The target is a Roadblock/LAMTOR2 domain-containing protein from Archaea.

Target sequence: MGNNYDELTQKILALDPQVRFAGVANNKGELVAGGQKDDVEKLLAEDDVKMSIHYALQKRDLYTNLAYRIGNETSSITEYEKVTMITIPISSSELFLVSTEPRADYLKIIDAVRSELGLSGD

Starting minibinder: SLTDEAIRKLERLQEKLKDNEEIAFAISIQLELLKAAKAAGTVTAEQLKDAANFVQRKYYFVKFVKGLNEAVKKAEKEIDALADKVN

Predicted complex (target, then binder):
């Protein structure tokens, strides 16, 4: 069973016109699949994208000490004035990353990713 | 055992990286968790993966962010010096 994140990231980029970015990051802060949607303004340079990935990975780890009471993180949504960032843990070593226009249908996007990977809790 | 091997590898990494307090602390957290689970007989394969991945994420965060932070600090001094010179 190979990881076909290339197909999934393309599905998510096509899922909604408000999606700007869909990719999968590893522990090193590298994108192993996906990226910026074609013909959408890049808000962050490549080094800033990598920095944002590192911060997202660290945020996930900060809350692991609480998981014994509240469970593991399944997703996060952070709205900024110009963009919304969505993170979805998809394995012990990988994080699915989506950015959208503000006020997109975040739950639709999260559900699509998790359902495709068999991670939906119901 | 895989648990013992993982603990030994983490202990060697902790010694190699002891001069970086943030990475060394991250390793110590994972060692404490793994050793407690081993003593209780409850170590899982997922816990071994989580420990290794946690440490790897911390290492690359420190490597990437620490280098950038040092560059920003050097640039701060140059910015202040320019402002002082022109004012």
């Amino acid at each position: 069973m190979g990881n076909n994140y290339d197909e999934l990231t393309q599905k998510i980029l096509a899922l909604d016109p408000q999606v700007r970015f869909a990719g999968v990051a590893n522990n090193k802060g590298e994108l192993v699949a996906g990226g910026q949607k074609d013909d959408v303004e890049k808000l962050l340079a490549e080094d800033d994208v990598k920095m944002s990935i590192h911060y997202a990975l660290q945020k996930r780890d900060l809350y692991t000490n609480l998981a014994y009471r509240i469970g593991n993180e399944t997703s996060s949504i952070t709205e900024y004035e110009k963009v919304t960032m969505i993170t979805i843990p998809i394995s012990s070593s990988e994080l699915f990353l989506v950015s959208t226009e503000p006020r997109a249908d975040y739950l639709k996007i999260i559900d699509a990713v998790r359902s495709e990977l068999g991670l939906s809790g119901d | 055992s895989l648990t013992d091997e993982a603990i030994r590898k983490l202990e060697r990494l902790q010694e190699k990286l002891k001069d970086n307090e943030e990475i060394a602390f991250a390793i110590s957290i994972q060692l404490e968790l793994l050793k407690a689970a081993k003593a209780a007989g409850t170590v899982t394969a997922e816990q071994l993966k989580d420990a290794a991945n946690f440490v790897q994420r911390k290492y690359y965060f420190v490597k990437f962010v620490k280098g950038l932070n040092e560059a920003v600090k050097k640039a701060e001094k140059e910015i202040d010096a320019l402002a002082d010179k022109v004012n």

All structures and changes in binding described here are a computer model's predictions, not experimental observations.

The first mutant is K58R/F61L/F64E, in the binder's third helix. Lys58 hydrogen-bonds to target Gln58, Phe61 rests against target His54, Tyr55 and Gln58, and Phe64 lies on target Lys50, Met51 and His54. The mutant scores far below the starting design, which remains the baseline. The model cannot place it reliably. Shrinking one aromatic side chain and putting a carboxylate beside target Met51 probably spoils the hydrophobic packing.

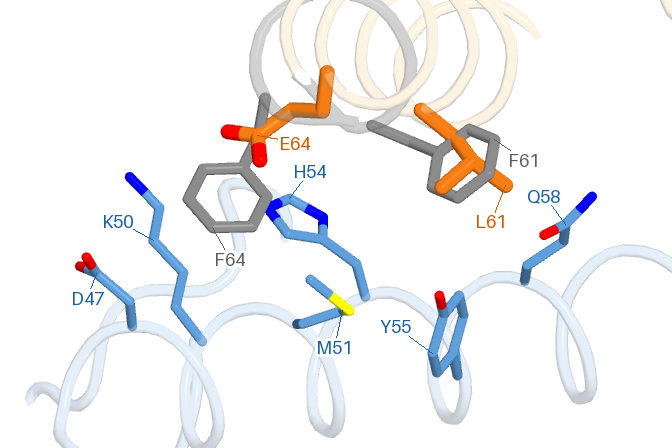
F64E and F61L near target Met51, His54 and Tyr55, with old side chains gray, new ones orange and target residues blue. Here and below, any dashes link polar atoms that lie close in one sampled model; some don't hold up in repeat predictions, and the text doesn't count them.

In R57E/F61Y/L68M, Phe61 changes along with Leu68, a binder loop residue touching target Met51, and Arg57. This arginine forms a salt bridge with target Asp61, lies against target Leu57 and hydrogen-bonds to target Asn27 and the backbone of target Ser92. Computed binding drops steeply, and no dependable complex emerges. Charge reversal is the likeliest cause, since a glutamate would repel the target's Asp61.

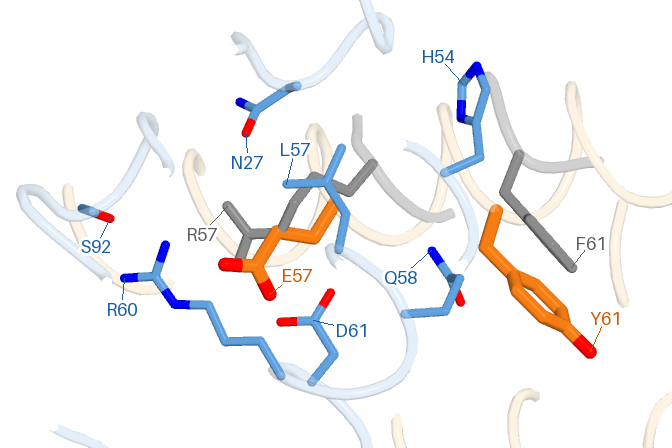
R57E and F61Y overlaid on the baseline pose, near target Asn27, His54 and Asp61.

F54R/R57K/F61L alters Arg57 and Phe61 together with binder Phe54, which leans on target Asp61. It is strongly disfavored by the calculation, and its position on the target is uncertain. Lysine keeps the positive charge but cannot donate as many hydrogen bonds as arginine, which may matter, although two aromatic rings are also gone.

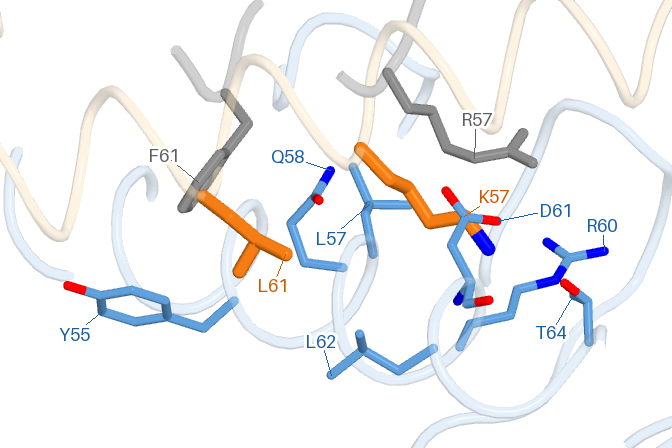
R57K and F61L overlaid on the baseline pose, near target Tyr55, Gln58 and Asp61.

D50S/N53Q/Q56D changes a polar stretch of the same helix. Binder Asp50 hydrogen-bonds to target Ser92, Asn53 to target Asn27 and Ser92, and Gln56 to target Asn27. The modelled interaction gets much weaker, with no settled binding mode. All the replacements are polar, so this network may depend on side-chain length and geometry.

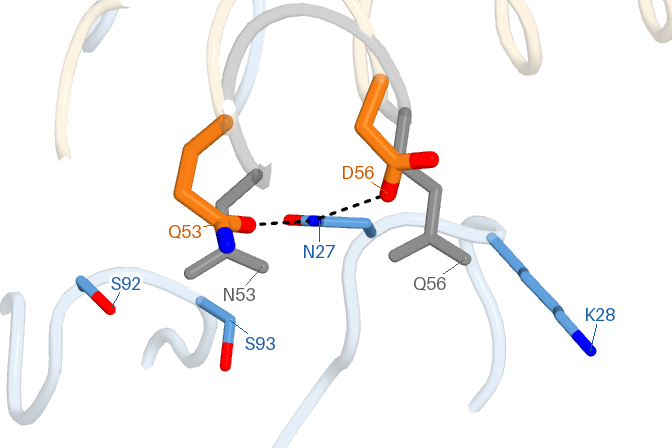
N53Q and Q56D beside target Asn27, Lys28, Ser92 and Ser93.

R57Y/K58N/F64D replaces the binder's partners for target Asp61, Gln58 and Met51, respectively. This mutant is predicted to bind far more weakly and cannot be docked with confidence. Tyrosine cannot form the salt bridge, asparagine has less reach than lysine, and aspartate offers little nonpolar surface. Any of these could be responsible.

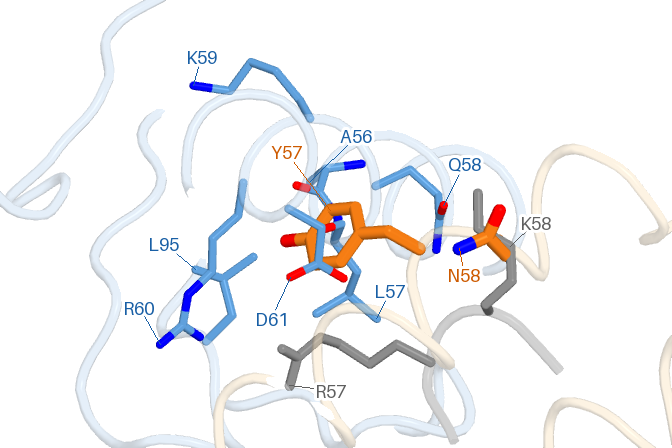
R57Y and K58N overlaid on the baseline pose, near target Leu57, Gln58 and Asp61.

Y60E/L68V edits binder Tyr60, which lies against target Lys28, and Leu68, the loop contact with target Met51. It scores far below the baseline, without a trustworthy placement. Glutamate could in principle pair with the lysine, but a ring along the lysine's aliphatic stem may be worth more. The shorter valine may also fall short of the methionine.

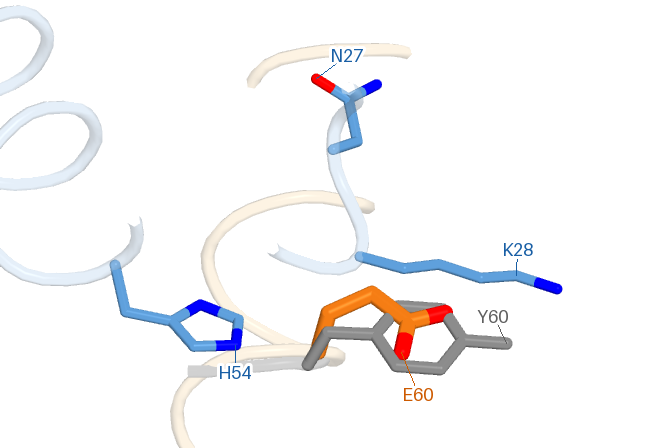
Y60E near target Asn27, Lys28 and His54.

F54I/V65F moves aromatic bulk along the third helix. Binder Phe54 touches target Asp61, while Val65 has no lasting contact with the target. Computed binding goes up sharply, and this mutant becomes the baseline. Phe65 packs against target Met51, His54 and Tyr55, and Ile54 reaches target Thr64 as well as Asp61. Binder Gln30 and Leu33 now meet target Asn65, and binder Asp50 touches target Thr64. The new ring plausibly extends the hydrophobic cluster of binder Phe61 and Phe64, while isoleucine may let the helix sit closer. The two contributions cannot be separated here.

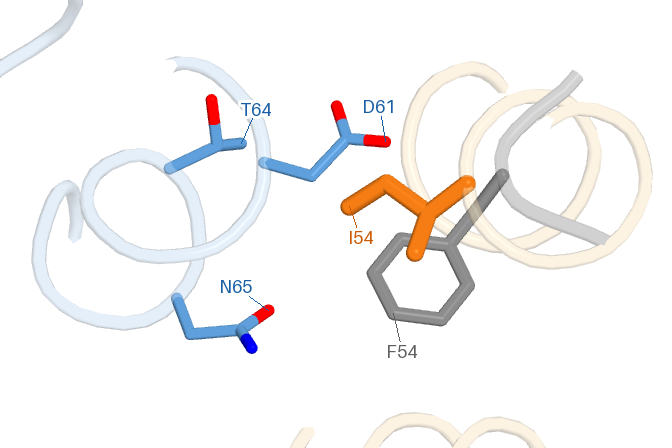
F54I beside target Asp61, Thr64 and Asn65.

Next comes E46F/D50N/R57Q. Binder Glu46 grazes target Asn72 and Ser92, Asp50 contacts target Thr64 and Ser92, and Arg57 holds the salt bridge. The calculation heavily disfavors the mutant and finds no reliable arrangement for it. Glutamine can hydrogen-bond but has no charge to offer target Asp61, which is one reasonable explanation.

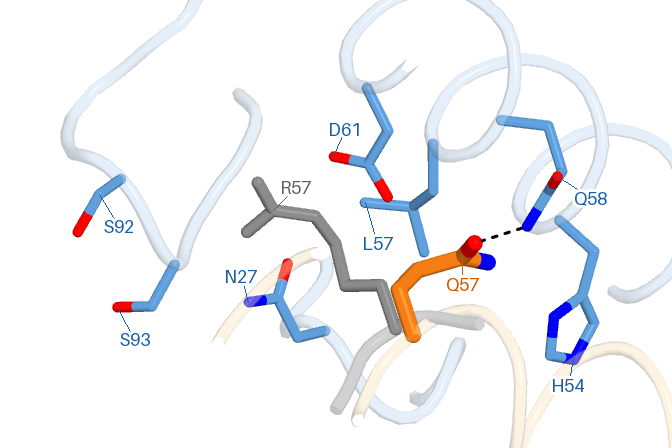
R57Q among target Asn27, Leu57, Asp61 and Ser92.

L33Q/D50L/K58L replaces Leu33, which touches target Asn65 from the binder's second helix, along with the hydrogen-bonding partners of target Ser92 and Gln58. The modelled interaction becomes far weaker, and the complex is poorly defined. Neither new leucine can make a side-chain hydrogen bond, so both probably suit their polar surroundings badly.

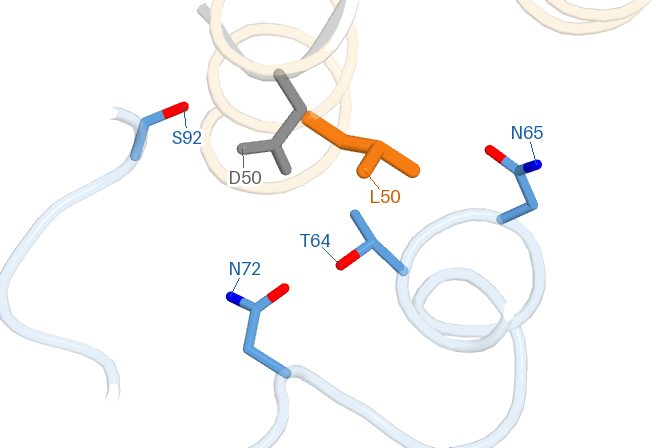
D50L overlaid on the baseline pose, near target Thr64, Asn72 and Ser92.

E46D/R57H/F64L alters the binder's light contact with target Asn72, its salt bridge and its ring on target Lys50, Met51 and His54. Computed binding falls a long way, with no clear docking position. Histidine is shorter than arginine and mostly neutral, and leucine lacks a flat aromatic face, so two central contacts are probably compromised together.

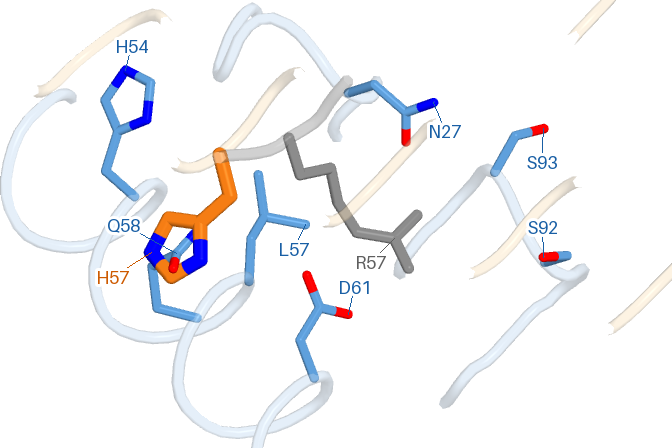
R57H among target Asn27, Leu57, Asp61 and Ser92.

I29L/E46D/D50M involves binder Ile29, which just brushes target Asn65, plus Glu46 and Asp50 near target Ser92. It scores below the baseline, though less drastically than the preceding mutant. Leu29 still brushes target Asn65, Asp46 has no persistent partner, and Met50 only skims target Thr64. The contacts of binder Gln30 and Leu33 with target Asn65, and of Ile54 with target Thr64, disappear. This edge of the interface seems to loosen, perhaps because methionine cannot keep the hydrogen bond to target Ser92.

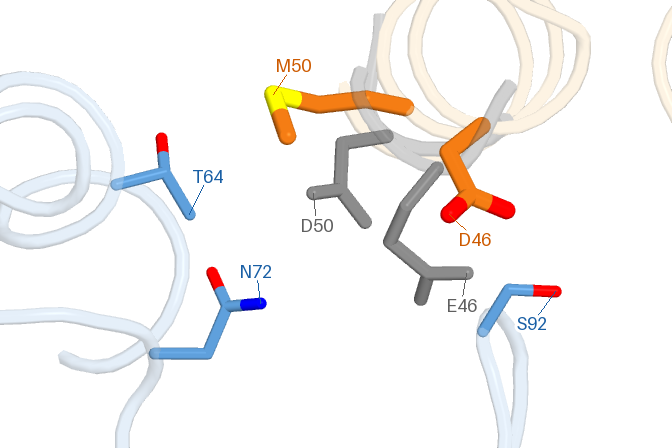
D50M and E46D near target Thr64, Asn72 and Ser92.

L33R/F65V changes binder Leu33, against target Asn65, and Phe65, against target Met51, His54 and Tyr55. The mutant is predicted to bind much more weakly. Val65 makes no stable contact, and Arg33 only grazes target Asn65. Binder Asn53 gains a hydrogen bond to the backbone of target Ser92, but Gln30 loses its bond to target Asn65, and Asp50 loses contacts with target Thr64 and Ser92. Removing the ring is the probable main cost, although the arginine is a confounding change.

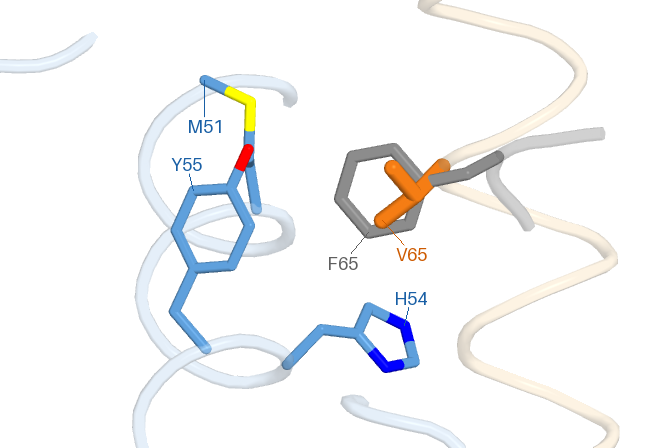
F65V facing target Met51, His54 and Tyr55.

Q56H/F64V edits binder Gln56, the partner of target Asn27, and Phe64, on the target's Met51 patch. The modelled interaction weakens greatly, leaving the binder's placement in doubt. Valine is hydrophobic but probably too small to cover the patch, and histidine may not reproduce glutamine's hydrogen bond.

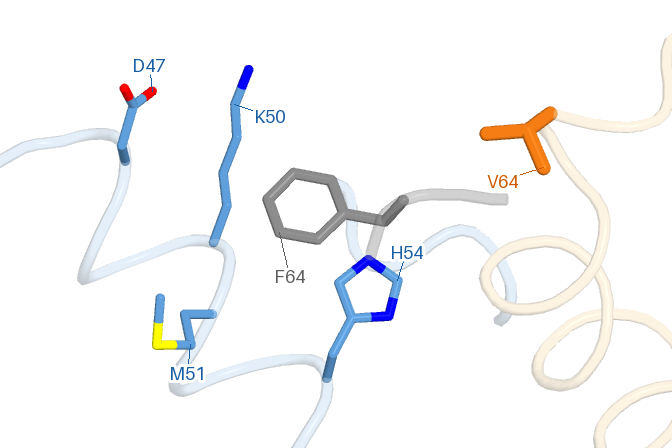
F64V overlaid on the baseline pose, near target Lys50, Met51 and His54.

F25A/I29Q/K85L lies in the binder's second and fourth helices. Phe25 and Lys85 have no regular target contact, and Ile29 is only just within reach of target Asn65. The calculation favors this mutant, making it the new baseline. The edited positions touch the target no more than before. Elsewhere, binder Asp80 forms a salt bridge with target Lys28, and binder Asn53 and Asn87 gain hydrogen bonds to target Ser92, the former to its backbone. Binder Gln30 and Leu33 leave target Asn65, and Asp50 leaves target Thr64. The benefit seems indirect, perhaps a small shift in how the helices sit.

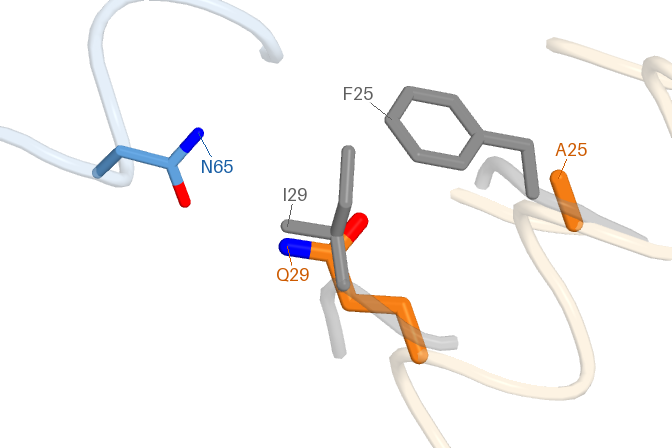
I29Q and F25A shown with target Asn65.

V72D/N87L changes binder Val72, a fourth-helix residue with no steady contact, and Asn87, the terminal residue bonded to target Ser92. Computed binding goes down sharply, and the model settles on no convincing complex. Losing the hydrogen bond, or disturbing the binder's own packing with a charge, might contribute, but the contacts give no firm explanation.

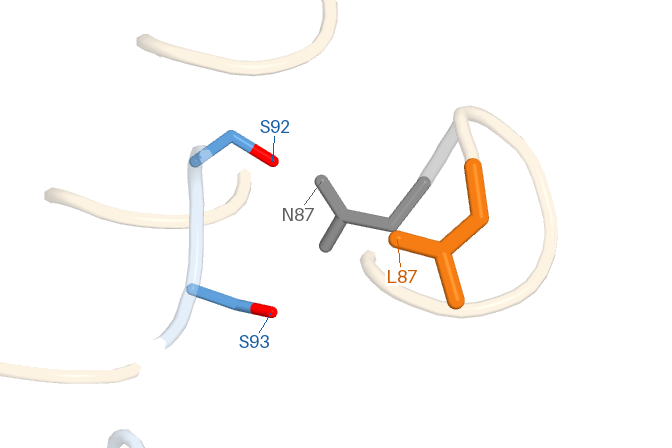
N87L overlaid on the baseline pose, near target Ser92 and Ser93.

In E46I/I54V/Y60K, binder Glu46 starts out hydrogen-bonded to target Asn72, Ile54 against target Asp61, and Tyr60 against target Lys28. The mutant scores far below the baseline, and its orientation is unresolved. Lys60 would set a positive charge beside the target's lysine. Since glutamate here also belonged to a disfavored mutant, loss of the ring may be the common factor, though the other edits remove a polar group and some packing surface.

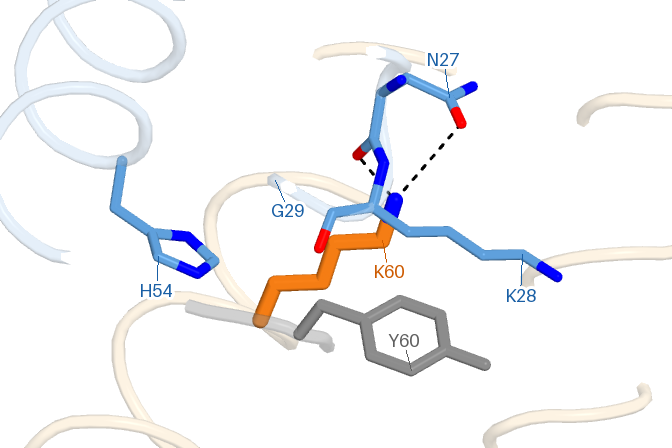
Y60K near target Asn27, Lys28 and His54.

L33R/V72D/N87L edits binder Leu33 and Val72, neither of which now contacts the target consistently, and Asn87, bonded to target Ser92. It is predicted to bind more tightly than the baseline and replaces it. Arg33 lightly touches target Thr64 and Asn65, while Asp72 and Leu87 have no lasting partners. Only L33R separates this mutant from the strongly disfavored V72D/N87L, so the arginine makes the difference in this background, though its faint contacts do not explain why. The comparison also suggests that the Asn87 hydrogen bond is dispensable and that F65V was the main liability in L33R/F65V.

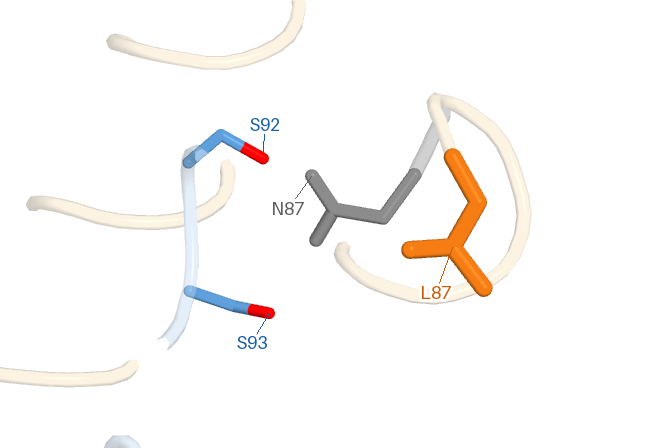
N87L near target Ser92 and Ser93.

This last mutant is the best overall, carrying F25A/I29Q/L33R/F54I/V65F/V72D/K85L/N87L. It scores far above the starting design, and its interface is predicted with confidence.

Final sequence: SLTDEAIRKLERLQEKLKDNEEIAAAISQQLERLKAAKAAGTVTAEQLKDAANIVQRKYYFVKFFKGLNEADKKAEKEIDALADLVL

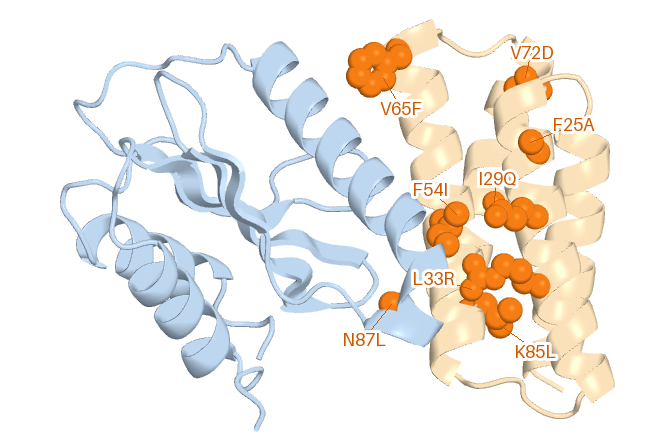
The final complex, with the target pale blue, the binder pale orange and side chains that differ from the start as orange spheres.

The predictions favor a binder whose third helix offers both an aromatic cluster and a polar network. Phe61, Phe64 and Phe65 cover the target surface around Met51, His54 and Tyr55, with Phe65 the best-supported addition. Binder Tyr60 lies on target Lys28, which also pairs with binder Asp80. On the polar side, the calculations favor arginine at binder position 57, bridging target Asp61, Asn27 and Ser92, with Ile54 packed alongside. The binder's amides at 53 and 56 serve target Asn27, its Lys58 serves target Gln58, and its Glu46 serves target Asn72.

The predictions argue against small or charged replacements for the aromatic residues, any of the tested substitutes for binder Arg57, and nonpolar side chains at binder position 50. Each of these was tried alongside other edits, so the pattern is firmer than any single assignment. Peripheral edits can also raise computed binding, but their effects are hard to read from contacts and can depend on the rest of the sequence.